# A four-helix minibinder against a GmrSD N-terminal domain

## The target and its site

The target was a GmrSD restriction endonucleases N-terminal domain-containing protein, and the sequence used may be only one domain of it. GmrSD enzymes are bacterial nucleases that cut phage DNA carrying modified cytosines.

Target sequence: MSNRIRNAQIFDPRTGEYPVDMYIRWIIGGELDFDANYQREYVWGHEEQQAFLNVVISGFPIGSVALAKAPDWCSRELPYIEVVDGKQRLTTLKKFITNEIPIILADGPLYWRDMTRAEQLAFGRRPLPAIVLDEVTYKDRLAYFMAVNFTGVPQSEEHKRHVMQLMEAAQ

The binder was a 70-residue minibinder with four helices.

Starting binder sequence: MEEFAKKVKKMSKKEKKQVGEDLFDYYMENFGKMDEEEYALYHEKLDVIEQILAEDSGGSFSEYYFIYFR

A model of the two together, with the target as the first chain:
């Protein structure tokens, strides 16, 4: 029984529906490896950081990240979970919950340490889904990284300006 | 919550881990469906079990959080 589509399958990923709180707990526990050798360095500045944090608090859907068990997790100390995609977002989350950066609101900067417990719980309740790549090979993680980061056609600056003009005209 | 913590602290190490796993499983399945009072109370239970498990492991969070990676 030859199935040409099944035979082409490289990955069998699953989705994890995690609250932001679970990522906070993993960050505090030192569970996440941000520095796999195929990852670029952290490059987000203020604008990107604020855009992401505002997506979290506003209730807009947060785009999924990709996580895997680190290839040597059985024989290593921390960290056990490799970030395959989403390093910029998860590093930004780390910077916020460790009070390195605030969220800039209309009434000024808001640091994690200055939030009430209720505010912290509301922030942590936001969903941040993951593609989970359990115990995949290093070659497979590279293939996933290539597929996610180097395919597709970016929207043009002209198209972005068009949408911004529509936003300015809208009531 | 004092009563929950006292009860759990008397359990064996295996029983404590099972309590943590059951709480995390429920939380992961239901965090979007709880009302705000239920969410806050359940989160308090999570905080308690995490502290107890960390104390049992000599203060390491990592081993206990990893088991909930799904």
């Amino acid at each position: 029984m030859s199935n040409r589509i099944r035979n082409a399958q490289i990955f069998d990923p699953r989705t994890g529906e995690y609250p932001v709180d679970m990522y906070i707990r993993w960050i505090i526990g030192g569970e996440l490896d941000f520095d796999a050798n195929y990852q670029r360095e952290y490059v987000w500045g203020h604008e990107e950081q604020q855009a992401f944090l505002n997506v979290v608090i506003s209730g807009f859907p947060i785009g999924s990240v990709a996580l895997a068990k680190a290839p040597d997790w059985c024989s290593r100390e921390l960290p056990y979970i490799e970030v395959v995609d989403g390093k910029q977002r998860l590093t930004t989350l780390k910077k916020f919950i460790t009070n390195e950066i605030p969220i800039i609101l209309a009434d000024g900067p808001l640091y994690w340490r200055d939030m009430t417990r209720a505010e912290q719980l509301a922030f942590g309740r936001r969903p941040l889904p993951a593609i989970v790549l359990d115990e995949v090979t290093y070659k497979d993680r590279l293939a996933y990284f290539m597929a996610v980061n180097f395919t597709g056609v970016p929207q043009s600056e002209e198209h972005k300006r068009h949408v911004m003009q529509l936003m300015e005209a809208a009531q | 919550m004092e009563e929950f913590a006292k009860k759990v602290k008397k359990m064996s190490k295996k029983e404590k881990k099972q309590v943590g796993e059951d709480l995390f499983d429920y939380y992961m399945e239901n965090f979007g469906k709880m009302d705000e009072e239920e969410y806050a109370l359940y989160h308090e239970k999570l905080d308690v079990i995490e502290q107890i498990l960390a104390e049992d492991s000599g203060g390491s969070f990592s081993e206990y959080y990893f088991i909930y990676f799904r």

The site combined greasy and charged surfaces. Tyr18, Pro19, Met22 and Trp26 of the target offered packing surface, as did Leu67, Trp73, Tyr80, Ile81 and Val132 on a neighboring face. Between them and the target's Leu121 lay three arginines, Arg25, Arg117 and Arg125. Binder helix 2 lay along Tyr18 and Pro19, helix 3 met the arginines, and helix 4 covered the greasy face.

None of these binders was made or tested in a laboratory: the structures are computed, and every effect on binding is a prediction.

## The C-terminal tail near Arg14

The first mutant carried glutamine in place of Arg70, in the loop that ends the binder. This substitution was predicted to be neutral, so the starting design remained the running best. Arg70 had made a backbone hydrogen bond to the target's Arg14, whereas Gln70 only grazed that residue. Binder His43 also lost hydrogen bonds to Arg25 and Arg117, while Glu63 and Tyr65 gained packing on Tyr80 and Met22. Since Arg70 had engaged the target through its backbone, its side-chain charge probably contributed little.

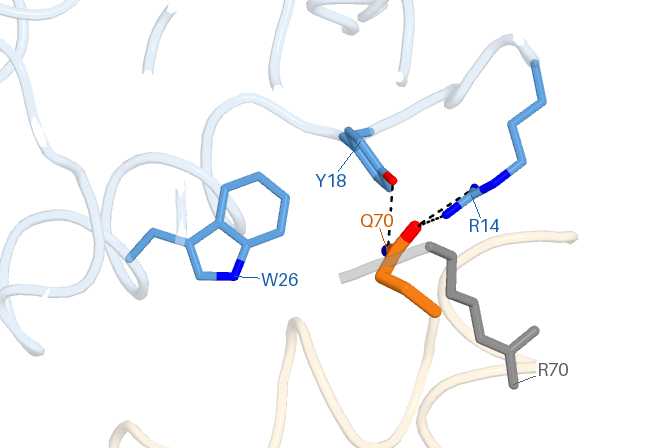
Close-up of glutamine in place of Arg70, with the old side chain in gray, the new one in orange and target residues Arg14, Tyr18 and Trp26 in blue. Here and below, any dashes link polar atoms that lie close in one sampled model; the description keeps to bonds found in a majority of the models.

## Helix 2 along Tyr18 and Pro19

The next mutant had tryptophan in place of Phe31, on helix 2. It was expected to be a stronger binder than the starting design and became the running best. Phe31 had packed on the target's Tyr18 and Pro19 and made a backbone hydrogen bond to Arg125. Trp31 kept all of this and also packed on Arg125 and Pro127, although His43 lost hydrogen bonds to Asp21 and Arg117. The larger aromatic surface likely accounts for the gain.

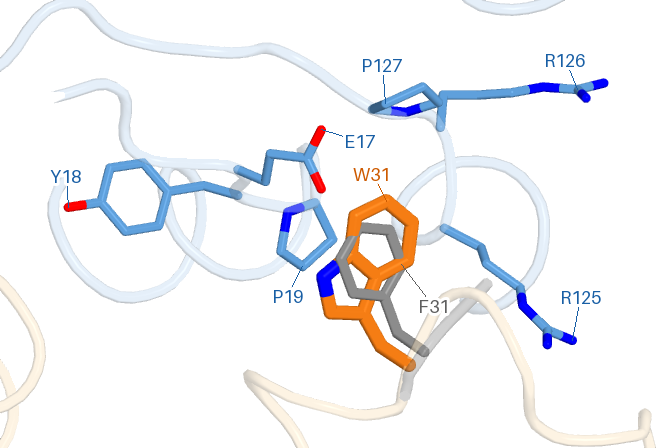
Close-up of tryptophan in place of Phe31, with target residues Glu17, Tyr18, Pro19, Arg125, Arg126 and Pro127.

A triple mutant followed: lysine in place of Tyr27 on helix 2, arginine in place of Met34 in the next loop, and methionine in place of Arg70. The combination was predicted to be strongly deleterious and was not carried forward. Tyr27 had packed on Pro19 and hydrogen-bonded to Asp21, while Met34 and Arg70 had made backbone hydrogen bonds to Arg125 and Arg14. The mutant's predicted placement was too uncertain for its new contacts to be read. Added positive charge near the target's arginines may have hurt, but the three substitutions cannot be separated.

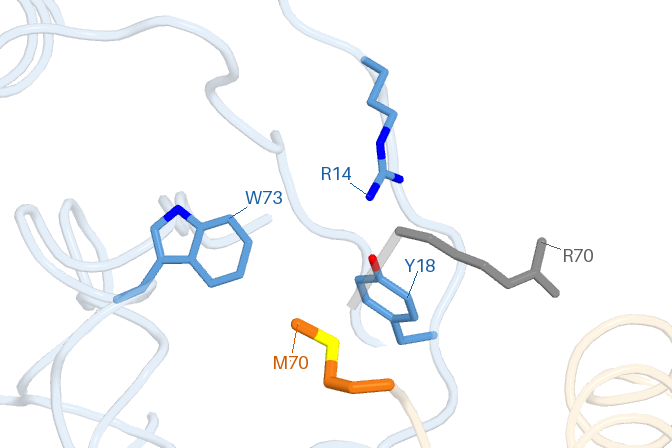
Close-up of methionine in place of Arg70, laid onto the earlier design's pose, with target residues Arg14, Tyr18 and Trp73.

## Helix 3 beside Leu121 and Arg125

Phenylalanine in place of Tyr39, on helix 3, was predicted to be neutral, and the running best stood. Both side chains packed on the target's Leu121 and Arg125, which suggests that the ring mattered here more than the hydroxyl. Changes elsewhere were mixed. Trp31 lost its packing on and backbone hydrogen bond to Arg125, but its side chain gained a hydrogen bond to the backbone of Glu17. Phe24 lost packing on Arg25, and His43 gained hydrogen bonds to Asp21 and, through its backbone, to Arg25.

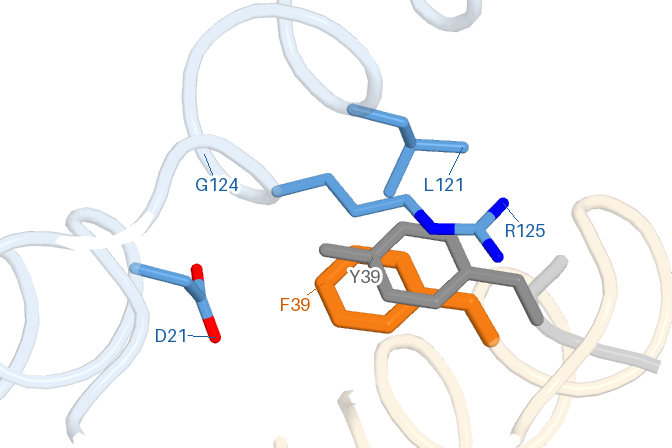
Close-up of phenylalanine in place of Tyr39, with target residues Asp21, Leu121, Gly124 and Arg125.

## Helix 4 near Leu78 and Tyr80

Another triple mutant placed proline for Ser62 and threonine for Phe66, both on helix 4, along with glutamine for Arg70. Together they were predicted to be neutral, leaving the running best in place. Ser62 had packed on the target's Leu78, and Pro62 held no lasting contact. Phe66 had packed on Lys69, Trp73, Tyr80 and Ile81; Thr66 kept only Tyr80 from that set, adding packing on and a hydrogen bond to Glu31. Gln70 retained the backbone hydrogen bond to Arg14. Tyr27 lost its packing on Pro19, and His43 its hydrogen bond to Arg25. The contacts do not explain why so much lost packing carried no predicted cost.

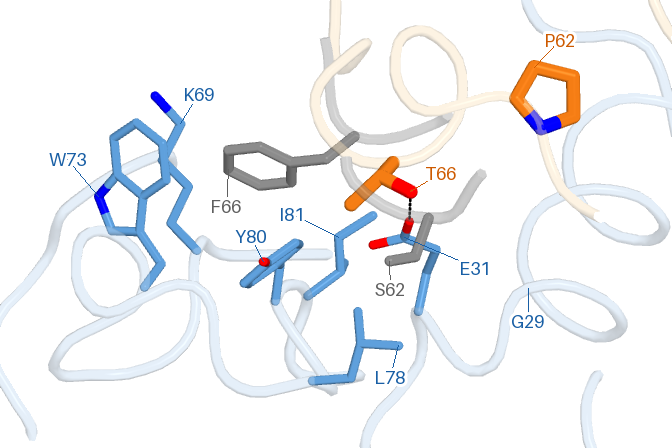
Close-up of threonine in place of Phe66 and proline in place of Ser62, with target residues Gly29, Glu31, Lys69, Trp73, Leu78, Tyr80 and Ile81.

Aspartate in place of Ser62 was tried alone, and this mutant was expected to be a weaker binder than the running best, which was kept. The serine's packing on Leu78 disappeared and Asp62 found no lasting partner. The pose shifted, costing Tyr65 its packing on Arg25 and Phe66 its packing on Lys69 and Tyr80. A negative charge probably suited the greasy surroundings of Leu78 poorly.

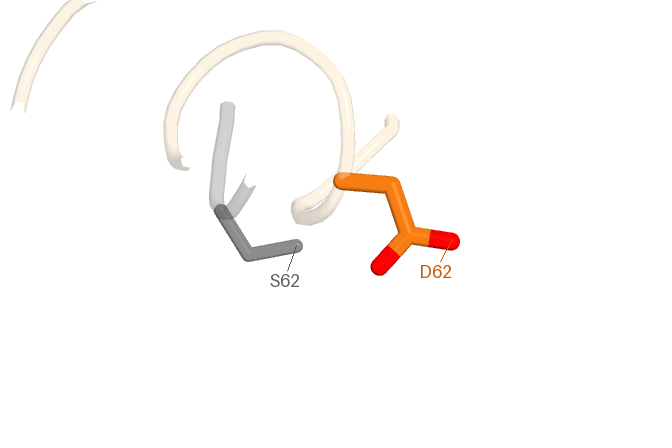
Close-up of aspartate in place of Ser62, with the old binder laid onto the new pose and no target residue close enough to be drawn.

## Helix 3 facing Arg117

In the following mutant, aspartate stood in place of Glu44 on helix 3. The substitution was predicted to be highly beneficial, and the mutant became the running best. Glu44 had made no lasting contact, whereas Asp44 formed a salt bridge with the target's Arg117. Both side chains are negative, so the shorter length was probably what allowed the pairing. Trp31 also gained a side-chain hydrogen bond to the backbone of Glu17, and His43 exchanged its side-chain hydrogen bond to Arg25 for a backbone one.

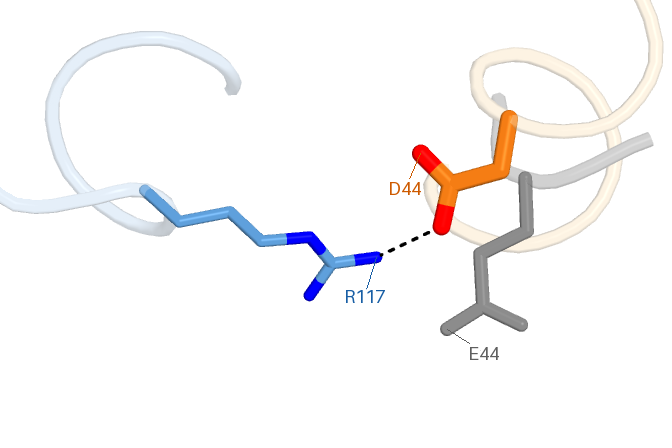
Close-up of aspartate in place of Glu44, with target residue Arg117.

## Across helices 2, 3 and 4

Three substitutions came next: isoleucine for Met28 on helix 2, isoleucine for Phe61 in the loop before helix 4, and valine for Tyr68 on helix 4. The mutant was expected to be a stronger binder and replaced the running best, with all three changes carried forward. Position 28 packed on the target's Tyr18 and Met22 before and after, and position 61 made no lasting contact either way. Tyr68 had only skimmed Tyr18; Val68 packed on Tyr18, Trp26 and Val132 and made a backbone hydrogen bond to Arg14. In exchange, Arg70 lost its own bond to Arg14 and Phe69 its packing on Trp26. The compact valine may have fitted this greasy patch better, though the gain belongs to the trio.

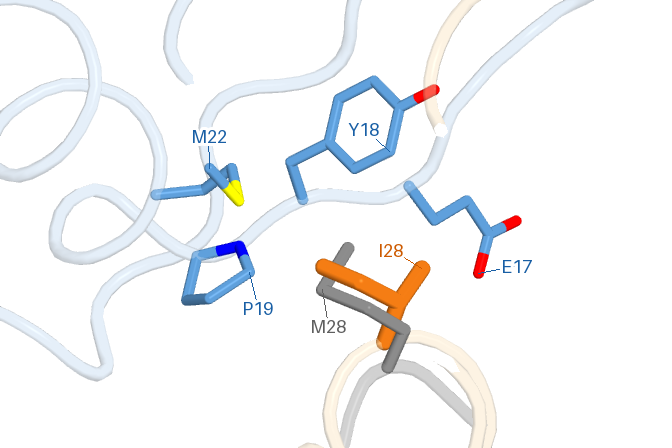
Close-up of isoleucine in place of Met28, with target residues Glu17, Tyr18, Pro19 and Met22.

A further mutant combined valine for Ile28, glutamine for Glu50 on helix 3, and leucine for Phe66. It was predicted to be deleterious, and the running best was retained. Val28 kept Tyr18 but lost Met22. Gln50 still packed on and hydrogen-bonded to Arg25, but the salt bridge was gone. Leu66 kept Trp73 and lost Tyr80. Smaller side chains and a missing charge offer a reasonable explanation, without showing which mattered most.

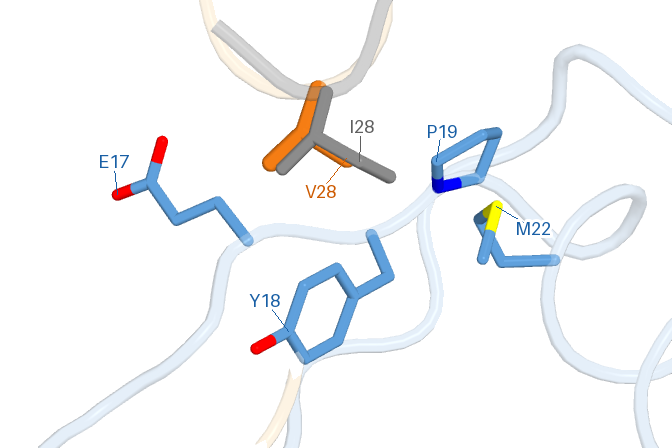
Close-up of valine in place of Ile28, with target residues Glu17, Tyr18, Pro19 and Met22.

Tyrosine for Trp31, phenylalanine for Ala40 on helix 3, and tryptophan for Val68 were then combined. The resulting mutant was expected to bind less strongly than the running best, which stayed unchanged. Tyr31 preserved most of the tryptophan's contacts, but lost its packing on Glu17 and hydrogen-bonded to the backbone of Tyr18 instead of Glu17. Phe40 gained packing on Ala118 and Leu121. Trp68 gave up the valine's contacts with Arg14, Tyr18, Trp26 and Val132 for packing on Met22 alone, and nearby Tyr65 lost Met22, Arg25 and Trp26. Small gains at Ile28, Tyr39 and His43 did not compensate. The bulk of Trp68 may have disturbed helix 4, but no single substitution can be blamed.

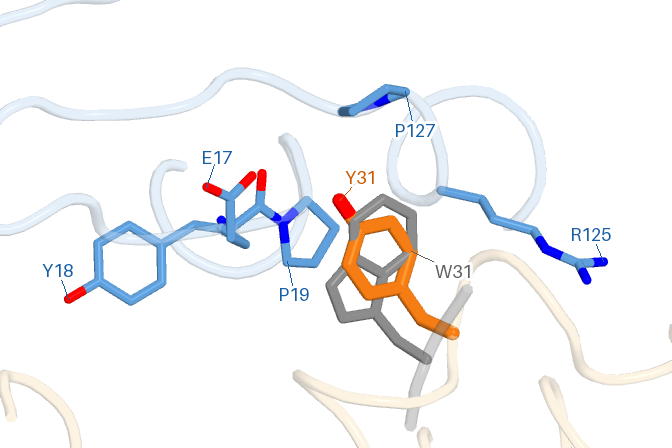
Close-up of tyrosine in place of Trp31, with target residues Glu17, Tyr18, Pro19, Arg125 and Pro127.

## Helices 2 and 3 around Arg125

Lysine in place of Gly32, near the end of helix 2, was predicted to be neutral; the running best did not change. The glycine had merely brushed Arg125, while Lys32 packed on and formed a salt bridge with the target's Glu17. Proximity to the like-charged Arg125 may have offset that attraction.

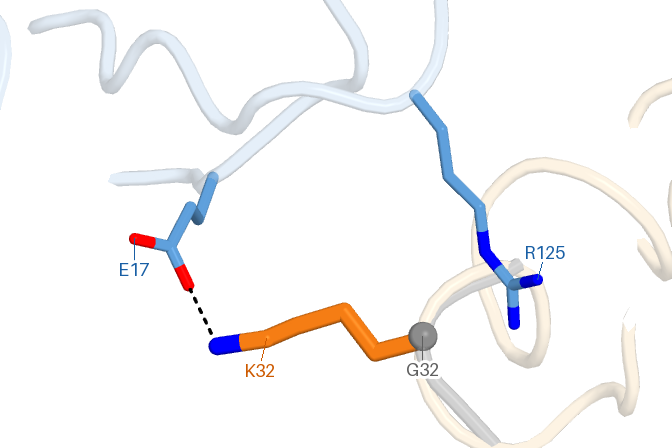
Close-up of lysine in place of Gly32, with target residues Glu17 and Arg125.

Methionine in place of Tyr39 was predicted to be strongly deleterious and was set aside. Met39 still packed on Arg125 but lost Leu121, and Trp31 lost its backbone hydrogen bond to Arg125. Phenylalanine had been tolerated here, so the missing aromatic ring is the likely reason.

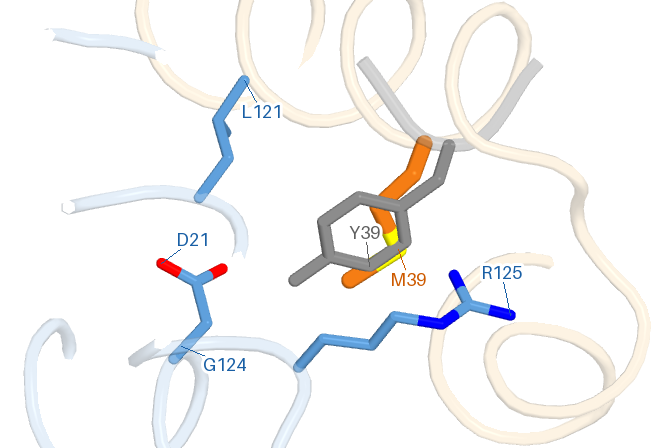
Close-up of methionine in place of Tyr39, with target residues Asp21, Leu121, Gly124 and Arg125.

Position 39 changed again in a mutant with leucine for Tyr39, lysine for Phe24 on helix 2, and aspartate for Glu50. This was expected to be a far weaker binder, so the running best was kept. Lys24 still packed on Met22 and added a salt bridge with Glu31. Asp50 kept its salt bridge with Arg25 but not its packing, and Leu39 had no lasting contact. The pose shifted: Asp44 lost Arg117, and His43 lost Leu121 and its backbone bond to Arg25. New contacts from Lys13, Lys14 and Lys17 to Cys74 and Glu77 did not make up for this. Loss of the ring at 39 fits the result, but the other two changes may have contributed.

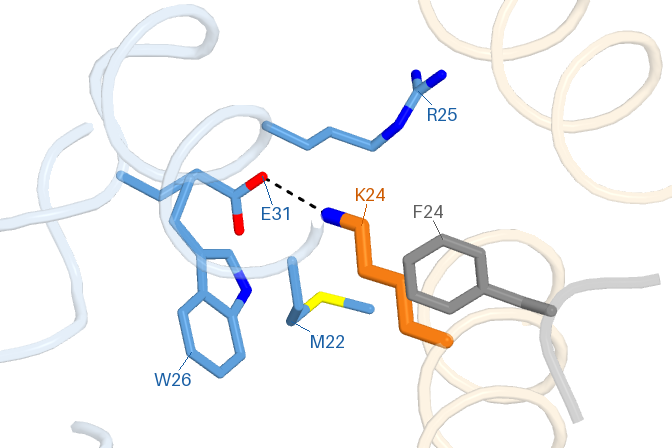
Close-up of lysine in place of Phe24, with target residues Met22, Arg25, Trp26 and Glu31.

## From helix 4 back to Arg125

Leucine in place of Tyr64, on helix 4, was predicted to be neutral, and the running best remained. Neither side chain had a lasting contact with the target, which fits the absence of an effect.

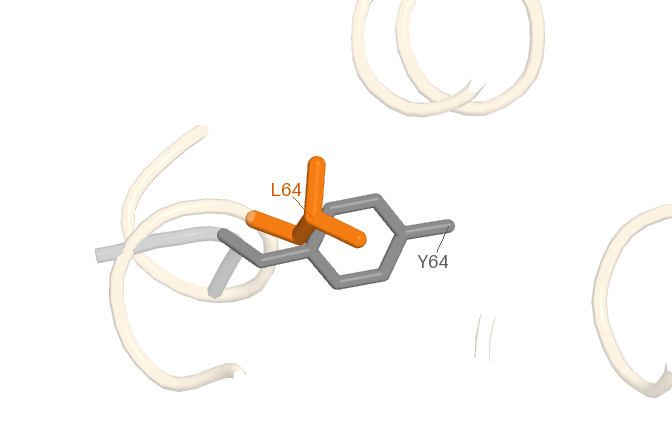
Close-up of leucine in place of Tyr64, with no target residue close enough to be drawn.

Isoleucine in place of Trp31 was expected to be a much weaker binder and was not adopted. The tryptophan had packed on Glu17, Tyr18, Pro19, Arg125 and Pro127, with hydrogen bonds to Glu17 and Arg125. Ile31 appeared in a different pose, against the target's Ile24, Arg25 and Ile28. The smaller, non-aromatic side chain probably could not hold the original arrangement.

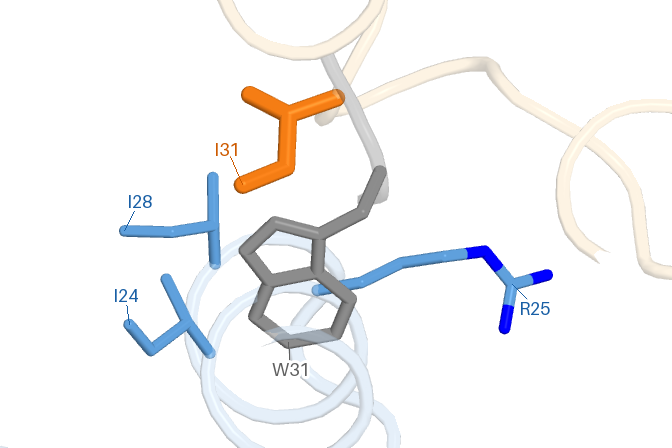
Close-up of isoleucine in place of Trp31, with the old binder laid onto the new pose and target residues Ile24, Arg25 and Ile28.

Aspartate in place of Glu36, at the start of helix 3, was predicted to be neutral, and the running best was unchanged. Glu36 had only brushed Arg125, while Asp36 formed a salt bridge with it. The contacts do not show why this new pairing brought no advantage.

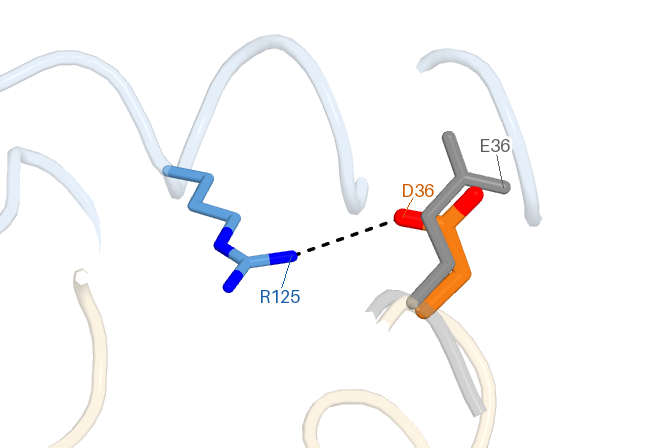
Close-up of aspartate in place of Glu36, with target residue Arg125.

## The final design

The overall best was the mutant carrying Trp31, Asp44, Ile28, Ile61 and Val68, predicted to be a far stronger binder than the starting design.

Final binder sequence: MEEFAKKVKKMSKKEKKQVGEDLFDYYIENWGKMDEEEYALYHDKLDVIEQILAEDSGGSISEYYFIVFR

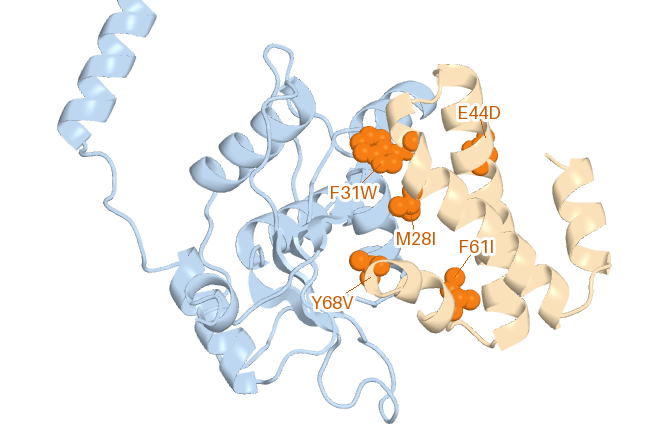
The whole final complex, with the target in pale blue, the binder in pale orange and the side chains that differ from the start as orange spheres.

## What this target wants from a binder

The predictions favor a large aromatic side chain at position 31, against Tyr18, Pro19, Arg125 and Pro127. Tryptophan outranked phenylalanine, isoleucine fared far worse, and tyrosine appeared only in a weaker combination. Position 39 favors an aromatic ring over Leu121 and Arg125, with or without a hydroxyl; methionine was strongly unfavorable there.

Position 44 favors aspartate, whose negative charge could reach Arg117. Not every added salt bridge helped, however: those from positions 32 and 36 were neutral. Glutamate at 50 appears worth keeping for Arg25, though its replacements were tested only in combinations.

Isoleucine at 28 and valine at 68 suit the greasy surface around Tyr18, but they arrived together with Ile61, so their separate worth is unknown. Phe66 is also unsettled, since its replacements came only in combinations, one neutral and one weaker.

What to avoid, on these predictions, is a negative charge at 62 near Leu78, or loss of the aromatic side chains at 31 and 39. Positions 32, 36, 64 and 70 tolerated the single substitutions tried, leaving them freer for other design needs.